# Mutating a nanobody against a Streptomyces FlgD Ig-like protein

The target is a FlgD Ig-like domain-containing protein from Streptomyces.

Target sequence: MALDTRNDYEPDEKPSFRMRATNTSSTHCKADFGPKAAVLTIQNDSAEVVWSSKDCPRPGQDLVLNVPAKSAISHTVEWDRTRSEPKCATPPAGRVPAGTYLVELRFPGEPVKPQSFVLKKG

Starting nanobody, numbered sequentially along the chain: QVQLQESGGGLVQAGGSLRLSCAASGSISSAAKVGWYRQAPGKQRELLASIFTYDFPIYADSVKDRFTISRDNAKNTVYLQINSLKPEDTAVYYCNSIYRTEDRIREDYWGQGTQVTVSS

Computed backbone of the complex, before any changes:
Amino acid sequence: MALDTRNDYEPDEKPSFRMRATNTSSTHCKADFGPKAAVLTIQNDSAEVVWSSKDCPRPGQDLVLNVPAKSAISHTVEWDRTRSEPKCATPPAGRVPAGTYLVELRFPGEPVKPQSFVLKKG
Amino acid sequence: QVQLQESGGGLVQAGGSLRLSCAASGSISSAAKVGWYRQAPGKQRELLASIFTYDFPIYADSVKDRFTISRDNAKNTVYLQINSLKPEDTAVYYCNSIYRTEDRIREDYWGQGTQVTVSS
């Protein structure tokens, strides 16, 4: 499992995070890209969490896909630059400030290398 | 309660190198971030390098070609290799660790610092 994003984003762009699941085995397997199974977490350069896919997922966003033998699939999540809080609590209003951010993916079975990206000033 | 101890500072000629160590009493592998900072007299403390989970490093632009952060989990220690030293690198160097609970509560810890002095 791997995580991709661009190095930087302009103020009018939504950051996007591509999750890639690779099946190296000779049998098909399943990958759950749902927001609580493949958990994305964004932190600022002070290690403060600003957003997580598990905080307030919409109902019906479960996404279990088959990964054919010796193949790969991907799923991309866009982020609108707003904060989230656990259990759908009301977050601070407005978009997060420009700066350097780290996105992490927690996925069952193996660690995934995080990625950094820059939100440019407007 | 985590305690951090820096070491490896000292006097070095310009162009030289040092390896700074930050030994921790708590597990360094579970920290959300470990950072190296420096502070020269009369100046504000500045962040130089951070190492996040999975040994993911981020560097300040001013040092990214000369400094390297690394972690040794078996020794519970984070290192800062500082190369091509200049007199303006003279400062007290501090390490900082940040832990995060499942509730997203941050716990910050700082070492006492180690002096680096670069002579011309």
């Amino acid at each position: 499992m791997a995580l991709d994003t661009r190095n930087d984003y302009e103020p009018d762009e939504k950051p996007s995070f591509r999750m890639r699941a690779t099946n190296t085995s000779s049998t098909h397997c399943k990958a759950d890209f749902g927001p609580k199974a493949a958990v994305l977490t964004i932190q600022n350069d002070s290690a403060e969490v600003v957003w997580s896919s598990k905080d307030c997922p919409r109902p019906g966003q479960d996404l279990v896909l088959n990964v054919p033998a010796k193949s790969a699939i991907s799923h991309t999540v866009e982020w609108d630059r707003t904060r989230s809080e656990p259990k759908c609590a009301t977050p601070p209003a407005g978009r997060v400030p420009a700066g350097t951010y780290l996105v992490e993916l927690r996925f069952p079975g193996e660690p995934v290398k995080p990625q950094s990206f820059v939100l440019k000033k407007g | 309660q985590v305690q951090l101890q820096e070491s490896g500072g000292g006097l070095v000629q310009a162009g030289g190198s040092l390896r700074l160590s930050c030994a921790a009493s708590g597990s360094i592998s579970s920290a959300a971030k470990v950072g190296w900072y420096r502070q020269a007299p009369g100046k504000q403390r500045e962040l130089l390098a951070s190492i996040f989970t999975y040994d993911f490093p981020i560097y300040a632009d001013s040092v990214k070609d000369r400094f390297t952060i690394s972690r040794d989990n078996a020794k519970n220690t984070v290192y800062l290799q500082i190369n091509s030293l200049k007199p303006e690198d003279t400062a007290v160097y501090y390490c900082n660790s940040i832990y995060r609970t499942e509730d997203r509560i941050r716990e910050d810890y700082w070492g006492q610092g180690t002096q680096v002095t670069v002579s011309s």

All structures and binding effects described here are computed predictions, not laboratory measurements.

1. What do A32T, F56N and R100N do to the starting nanobody? Prediction: Computed binding drops sharply, and the candidate has no reliable pose. In the starting design, Ala32 only grazes the target, Phe56 covers target Leu102 and the stretch from Lys113 to Ser116, and Arg100 hydrogen-bonds to target Gln43 and the Ala47 backbone. Short, polar asparagines may supply neither the ring's surface nor arginine's reach.

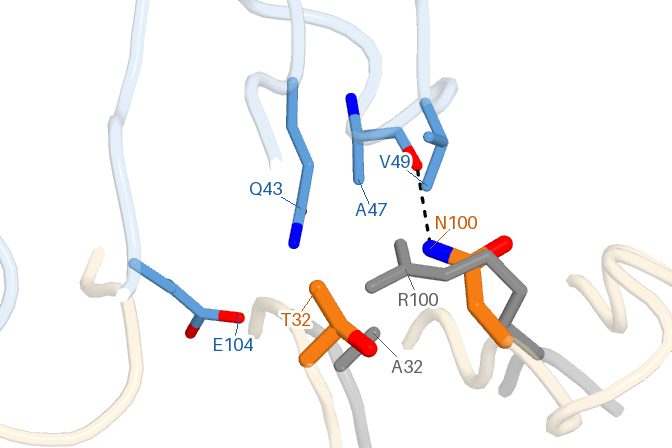
R100N and A32T near target Gln43, Ala47 and Val49, with old side chains gray, new ones orange and target residues blue. These views use one predicted model apiece and draw its polar contacts as dashes; a bond that most other predictions lack is treated as absent in the text.

2. How does the starting design respond to T53Y, R100K and R104Y? Prediction: The set is computed to be highly unfavorable, leaving the new contacts uncertain. The original Thr53 hydrogen-bonds to target Glu104, while Arg104 lies against target Val49 and Pro86 and forms a salt bridge with Asp55. Tyrosine cannot replace that charge pairing, and lysine at 100 has fewer hydrogen-bond donors than arginine, so several losses may add up.

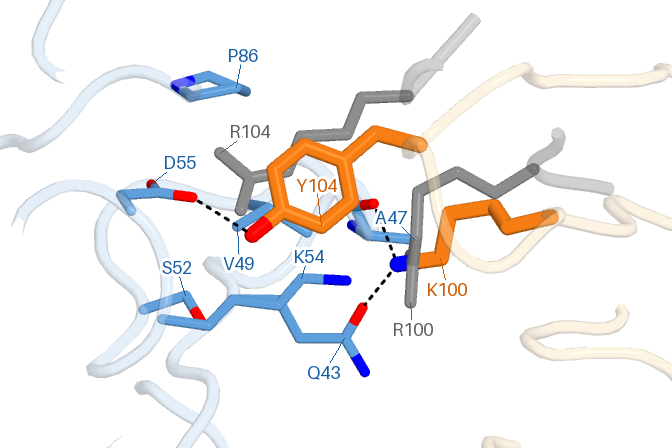
R104Y and R100K beside target Gln43, Val49, Asp55 and Pro86.

3. What about A32R, Y54D and R104K? Prediction: Predicted affinity decreases steeply, and no convincing complex emerges. The nanobody's Tyr54 normally rests on target Pro111 and Pro114. Proline rings pair well with aromatic faces, so a small, charged aspartate is plausibly a poor substitute, although the other mutations could also contribute.

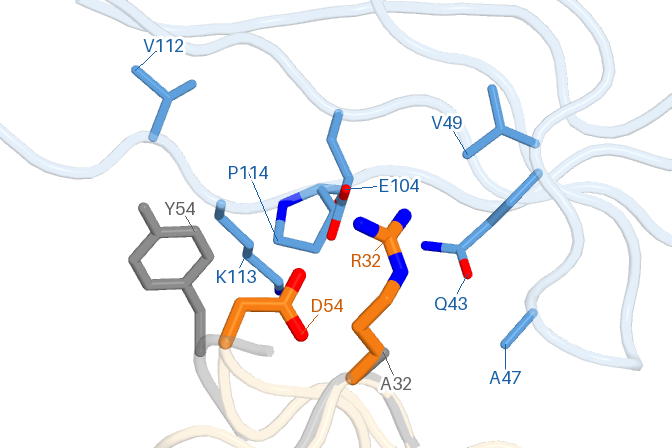
Y54D and A32R, laid onto the earlier pose, with target Ala47, Glu104 and Pro114.

4. Do F56V, R100Y and I105S shift the balance? Prediction: Computed binding stays about level, and the starting design remains the current lead. Val56 keeps only target Lys113 and Pro114 from the phenylalanine's patch. Tyr100 trades arginine's hydrogen bonds for new ones to the target backbone at Ser46 and Glu48, while position 105 makes no lasting contact either way. The nanobody's Ile58 picks up target Leu102 and Thr53 loses its hydrogen bond, so gains and losses may cancel.

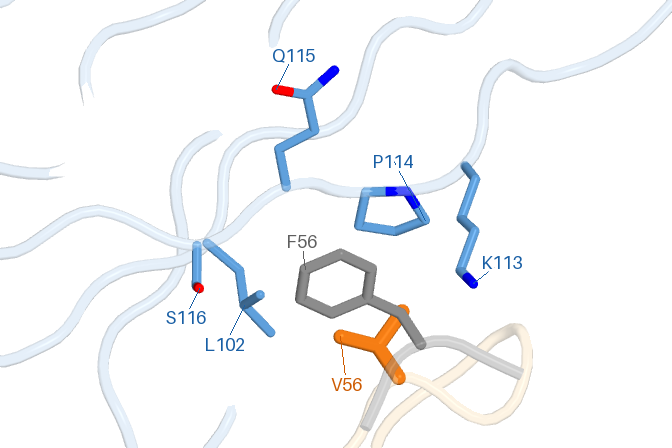
F56V against target Leu102 and Lys113 through Ser116.

5. What follows from T53S, F56W and R106P? Prediction: These mutations are predicted to impair binding severely, with no trustworthy pose. In the current lead, Arg106 hydrogen-bonds to the target's Ser46 backbone and pairs with Glu48. Proline can do neither and restricts the loop's shape, which offers a possible explanation alongside the added bulk at 56.

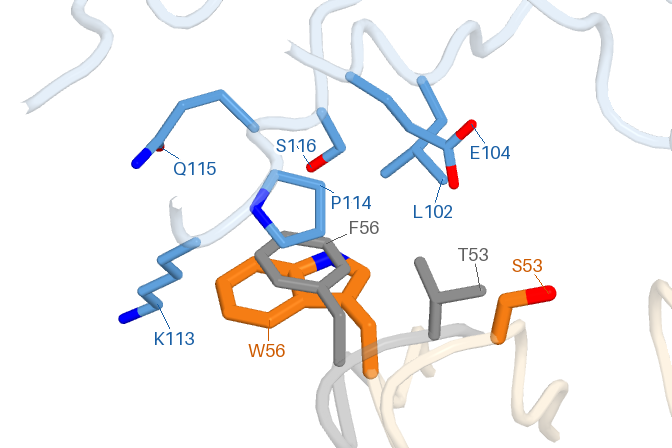
F56W and T53S near target Leu102, Glu104 and Pro114.

6. How do K33L, Y54W and R104L fare? Prediction: Computed binding falls a long way, and the nanobody cannot be placed with confidence. The current lead's Lys33 donates a hydrogen bond to the target's Asp45 backbone, and its Arg104 pairs with target Asp55. Leucine side chains offer neither charge nor donors, which may matter on this acidic surface. The effect of Trp54 cannot be separated out.

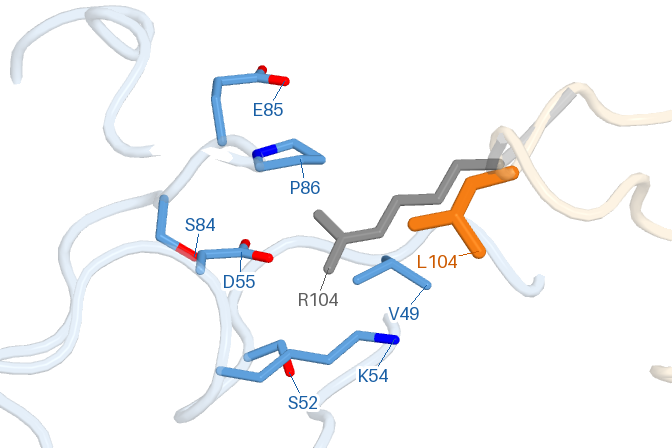
R104L, superimposed on the earlier pose, among target Val49, Asp55, Glu85 and Pro86.

7. What happens with T53A, F56W and R106V? Prediction: The combination is computed to be unfavorable. Ala53 gives up the hydrogen bond to target Glu104. Val106 still touches target Glu48, but without the salt bridge or the bond to Ser46. Despite its size, Trp56 covers less of the target than phenylalanine does, retaining just Lys113 and Pro114. Any of these losses could be responsible.

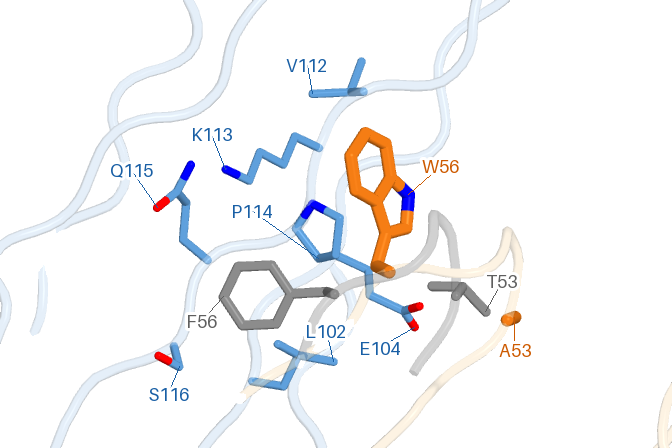
F56W and T53A with target Leu102, Glu104, Lys113 and Pro114.

8. Where do T53S, I58L and I98Y take the design? Prediction: Predicted affinity decreases. Locally, little seems amiss: Ser53 keeps the bond to target Glu104, Leu58 settles against target Asp45 and Thr100, and Tyr98 still meets target Ala47. However, the nanobody's Arg100 and Arg106 lose their hydrogen bonds to target Gln43 and Ser46, respectively. The larger ring at 98 may be disturbing its CDR3 neighbors.

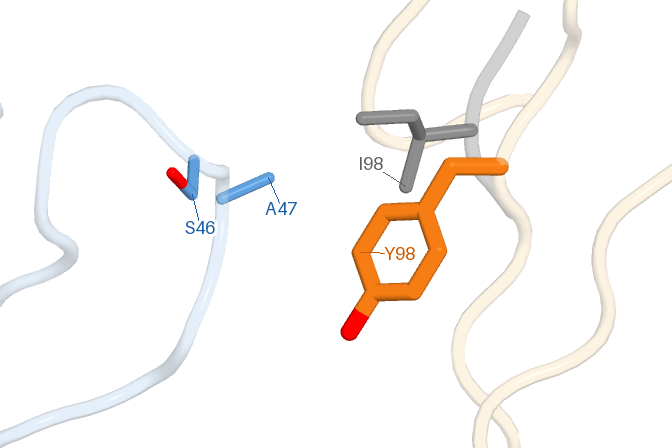
I98Y next to target Ser46 and Ala47.

9. What is the effect of F56V, E102T and D103E? Prediction: Computed binding goes up, and this candidate becomes the current lead. Where Asp103 has no stable partner, the longer Glu103 reaches target Lys54 for a salt bridge, though it also approaches the like-charged Asp55. Val56 holds target Leu102, Lys113 and Pro114, and position 102 remains without steady contact. The nanobody's Arg104 gains a bond to the target's Ser84 backbone, while Arg106 loses its salt bridge. Since F56V also appears in the neutral candidate 4, the CDR3 changes are a plausible but unproven source of the gain.

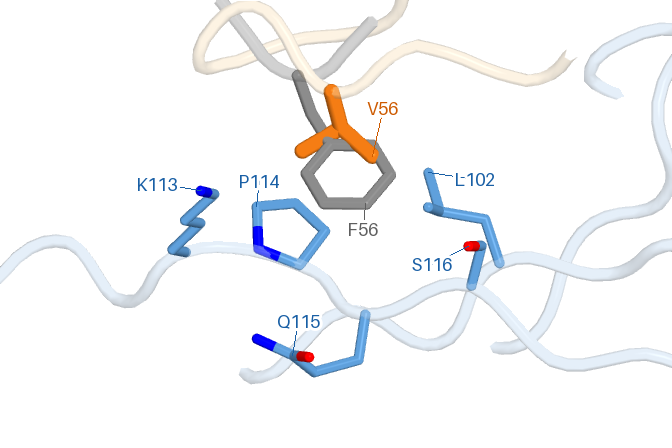
F56V beside target Leu102, Lys113 and Pro114.

10. How does this new lead take Y54W, I98Y and R106S? Prediction: The mutations are predicted to impair binding. Trp54 adds target Val112 to the tyrosine's contacts, and Tyr98 gains a bond to the target's Ala47 backbone. But Ser106 loses arginine's hold on target Ser46 through Glu48, and Lys33 loses its bond to target Asp45. Those losses appear to outweigh the additions.

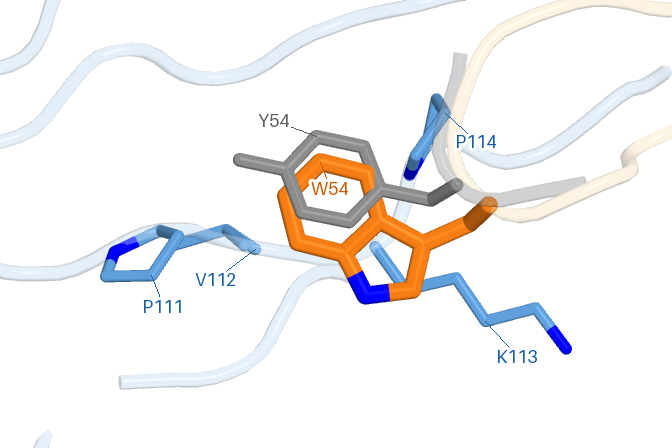
Y54W along target Pro111 through Pro114.

11. What do K33L, Y54Q and I98L bring? Prediction: A large decrease in predicted affinity follows, without a dependable pose. In the current lead, Lys33 and Ile98 both sit against target Ser46 and Ala47, and Tyr54 lies on target Pro111, Lys113 and Pro114. Removing the lysine's amine and the tyrosine's ring may weaken both patches together.

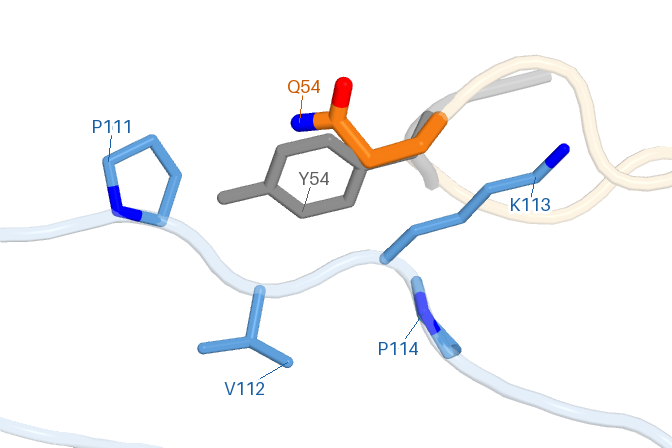
Y54Q, placed on the earlier pose, by target Pro111 through Pro114.

12. And S50T, F52L and Y54R? Prediction: This candidate is computed to be strongly unfavorable, and its placement is unresolved. The current lead's Ser50 only brushes target Asp45, but Phe52 spans target Gln43, Asp45, Ala47 and Leu102. Leucine may fill that space poorly, and Arg54 would put a positive charge near target Lys113.

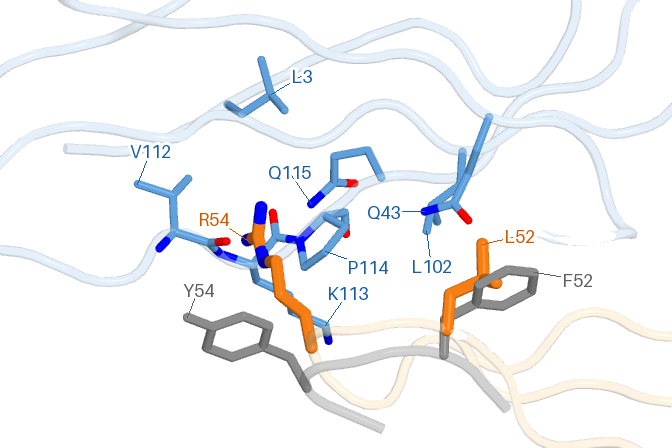
F52L and Y54R, overlaid on the earlier pose, with target Gln43, Leu102, Lys113 and Pro114.

13. What comes of V34L, T53R and I105S? Prediction: Predicted affinity increases, making this candidate the current lead. The mutated residues' contacts do not explain why: Arg53 loses threonine's hydrogen bond and only skims target Glu104 and Pro114, while positions 34 and 105 have no steady contact before or after. Elsewhere, Ser50 replaces Lys33 in bonding to the target's Asp45 backbone, Ile58 gains contact with that aspartate, and Arg106 adds a bond to the target's Ala47 backbone while leaving Glu48. A subtle reseating of the nanobody may be involved.

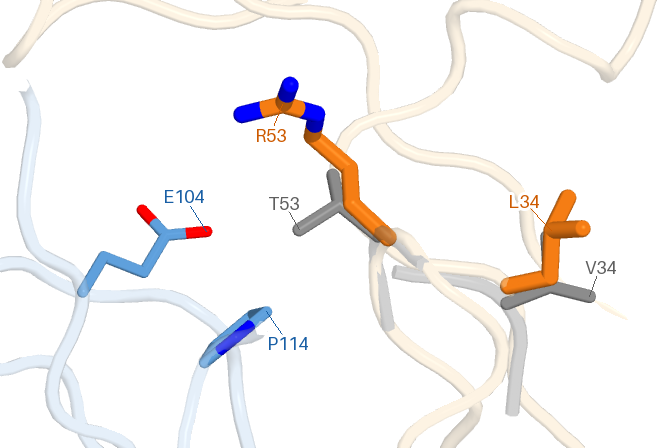
T53R and V34L, shown with target Glu104 and Pro114.

14. How do I58F, I98F and R100K compare with that lead? Prediction: Computed binding goes down dramatically, and no credible pose is found. The current lead's Ile58 fits against target Asp45, Thr100 and Ser116, and Ile98 lightly touches target Ser46 and Ala47. Phenyl rings may crowd these sites, and lysine may not bridge target Gln43 and Ala47 as the nanobody's Arg100 does.

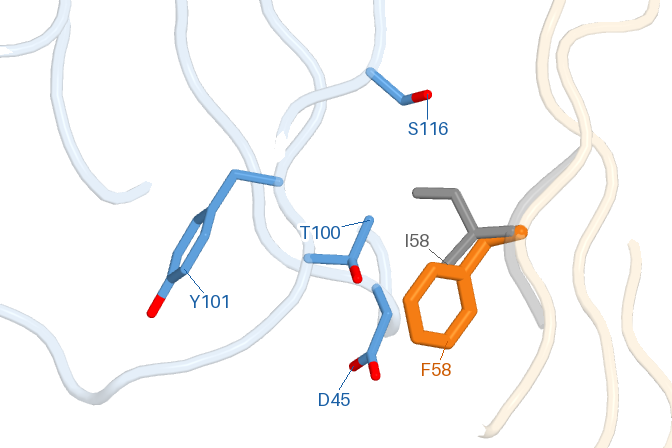
I58F, set onto the earlier pose, among target Asp45, Thr100, Tyr101 and Ser116.

15. What changes with S29A, K33M and R100Y? Prediction: Predicted affinity is essentially unchanged, so the mutations are not carried forward. Position 29 stays out of steady contact, and Met33 lies against target Ser46 and Ala47 as lysine does. Tyr100 loses the bond to target Gln43 but keeps one to the Ala47 backbone and adds contact with Val49, apparently an even exchange.

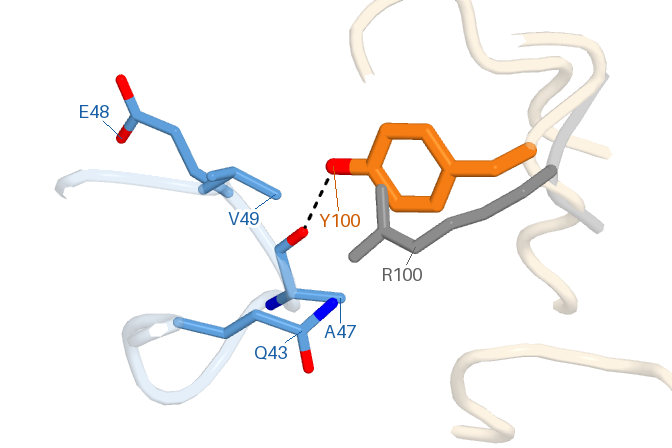
R100Y near target Gln43, Ala47, Glu48 and Val49.

The best design overall is candidate 13, carrying V34L, T53R, F56V, E102T, D103E and I105S. It is predicted to bind far better than the starting nanobody, with moderate confidence in the modelled interface.

Final sequence: QVQLQESGGGLVQAGGSLRLSCAASGSISSAAKLGWYRQAPGKQRELLASIFRYDVPIYADSVKDRFTISRDNAKNTVYLQINSLKPEDTAVYYCNSIYRTTERSREDYWGQGTQVTVSS

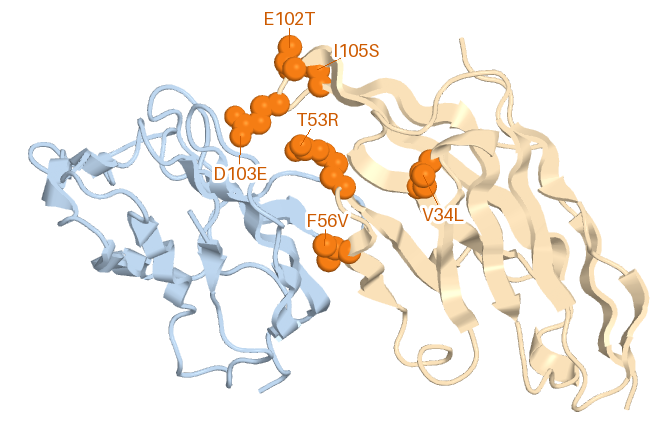
The final complex, with the target pale blue, the nanobody pale orange and side chains that differ from the start as orange spheres.

The predictions favor long, charged side chains in CDR3. The nanobody's Arg104 pairs with target Asp55 and Glu85, its Glu103 engages target Lys54 and Thr41, and its Arg106 hydrogen-bonds to the target backbone at Ser46 and Ala47. Position 100 appears to accept arginine or tyrosine, both of which bond to that same target loop.

In CDR2, they favor aromatic Phe52 against target Gln43 and Leu102, Tyr54 on target Pro111 and Pro114, and compact hydrophobic residues at 56 and 58, with Ser50 bonding to the target's Asp45 backbone. The hydrogen bonds from nanobody positions 33 and 53 seem dispensable.

The predictions disfavor candidates that replace Arg104 or Arg106, remove the ring at 52 or 54, put tryptophan at 54 or 56, add a ring at 98, or use leucine at 33 or lysine or asparagine at 100. Because every candidate combines mutations, each of these preferences remains an inference.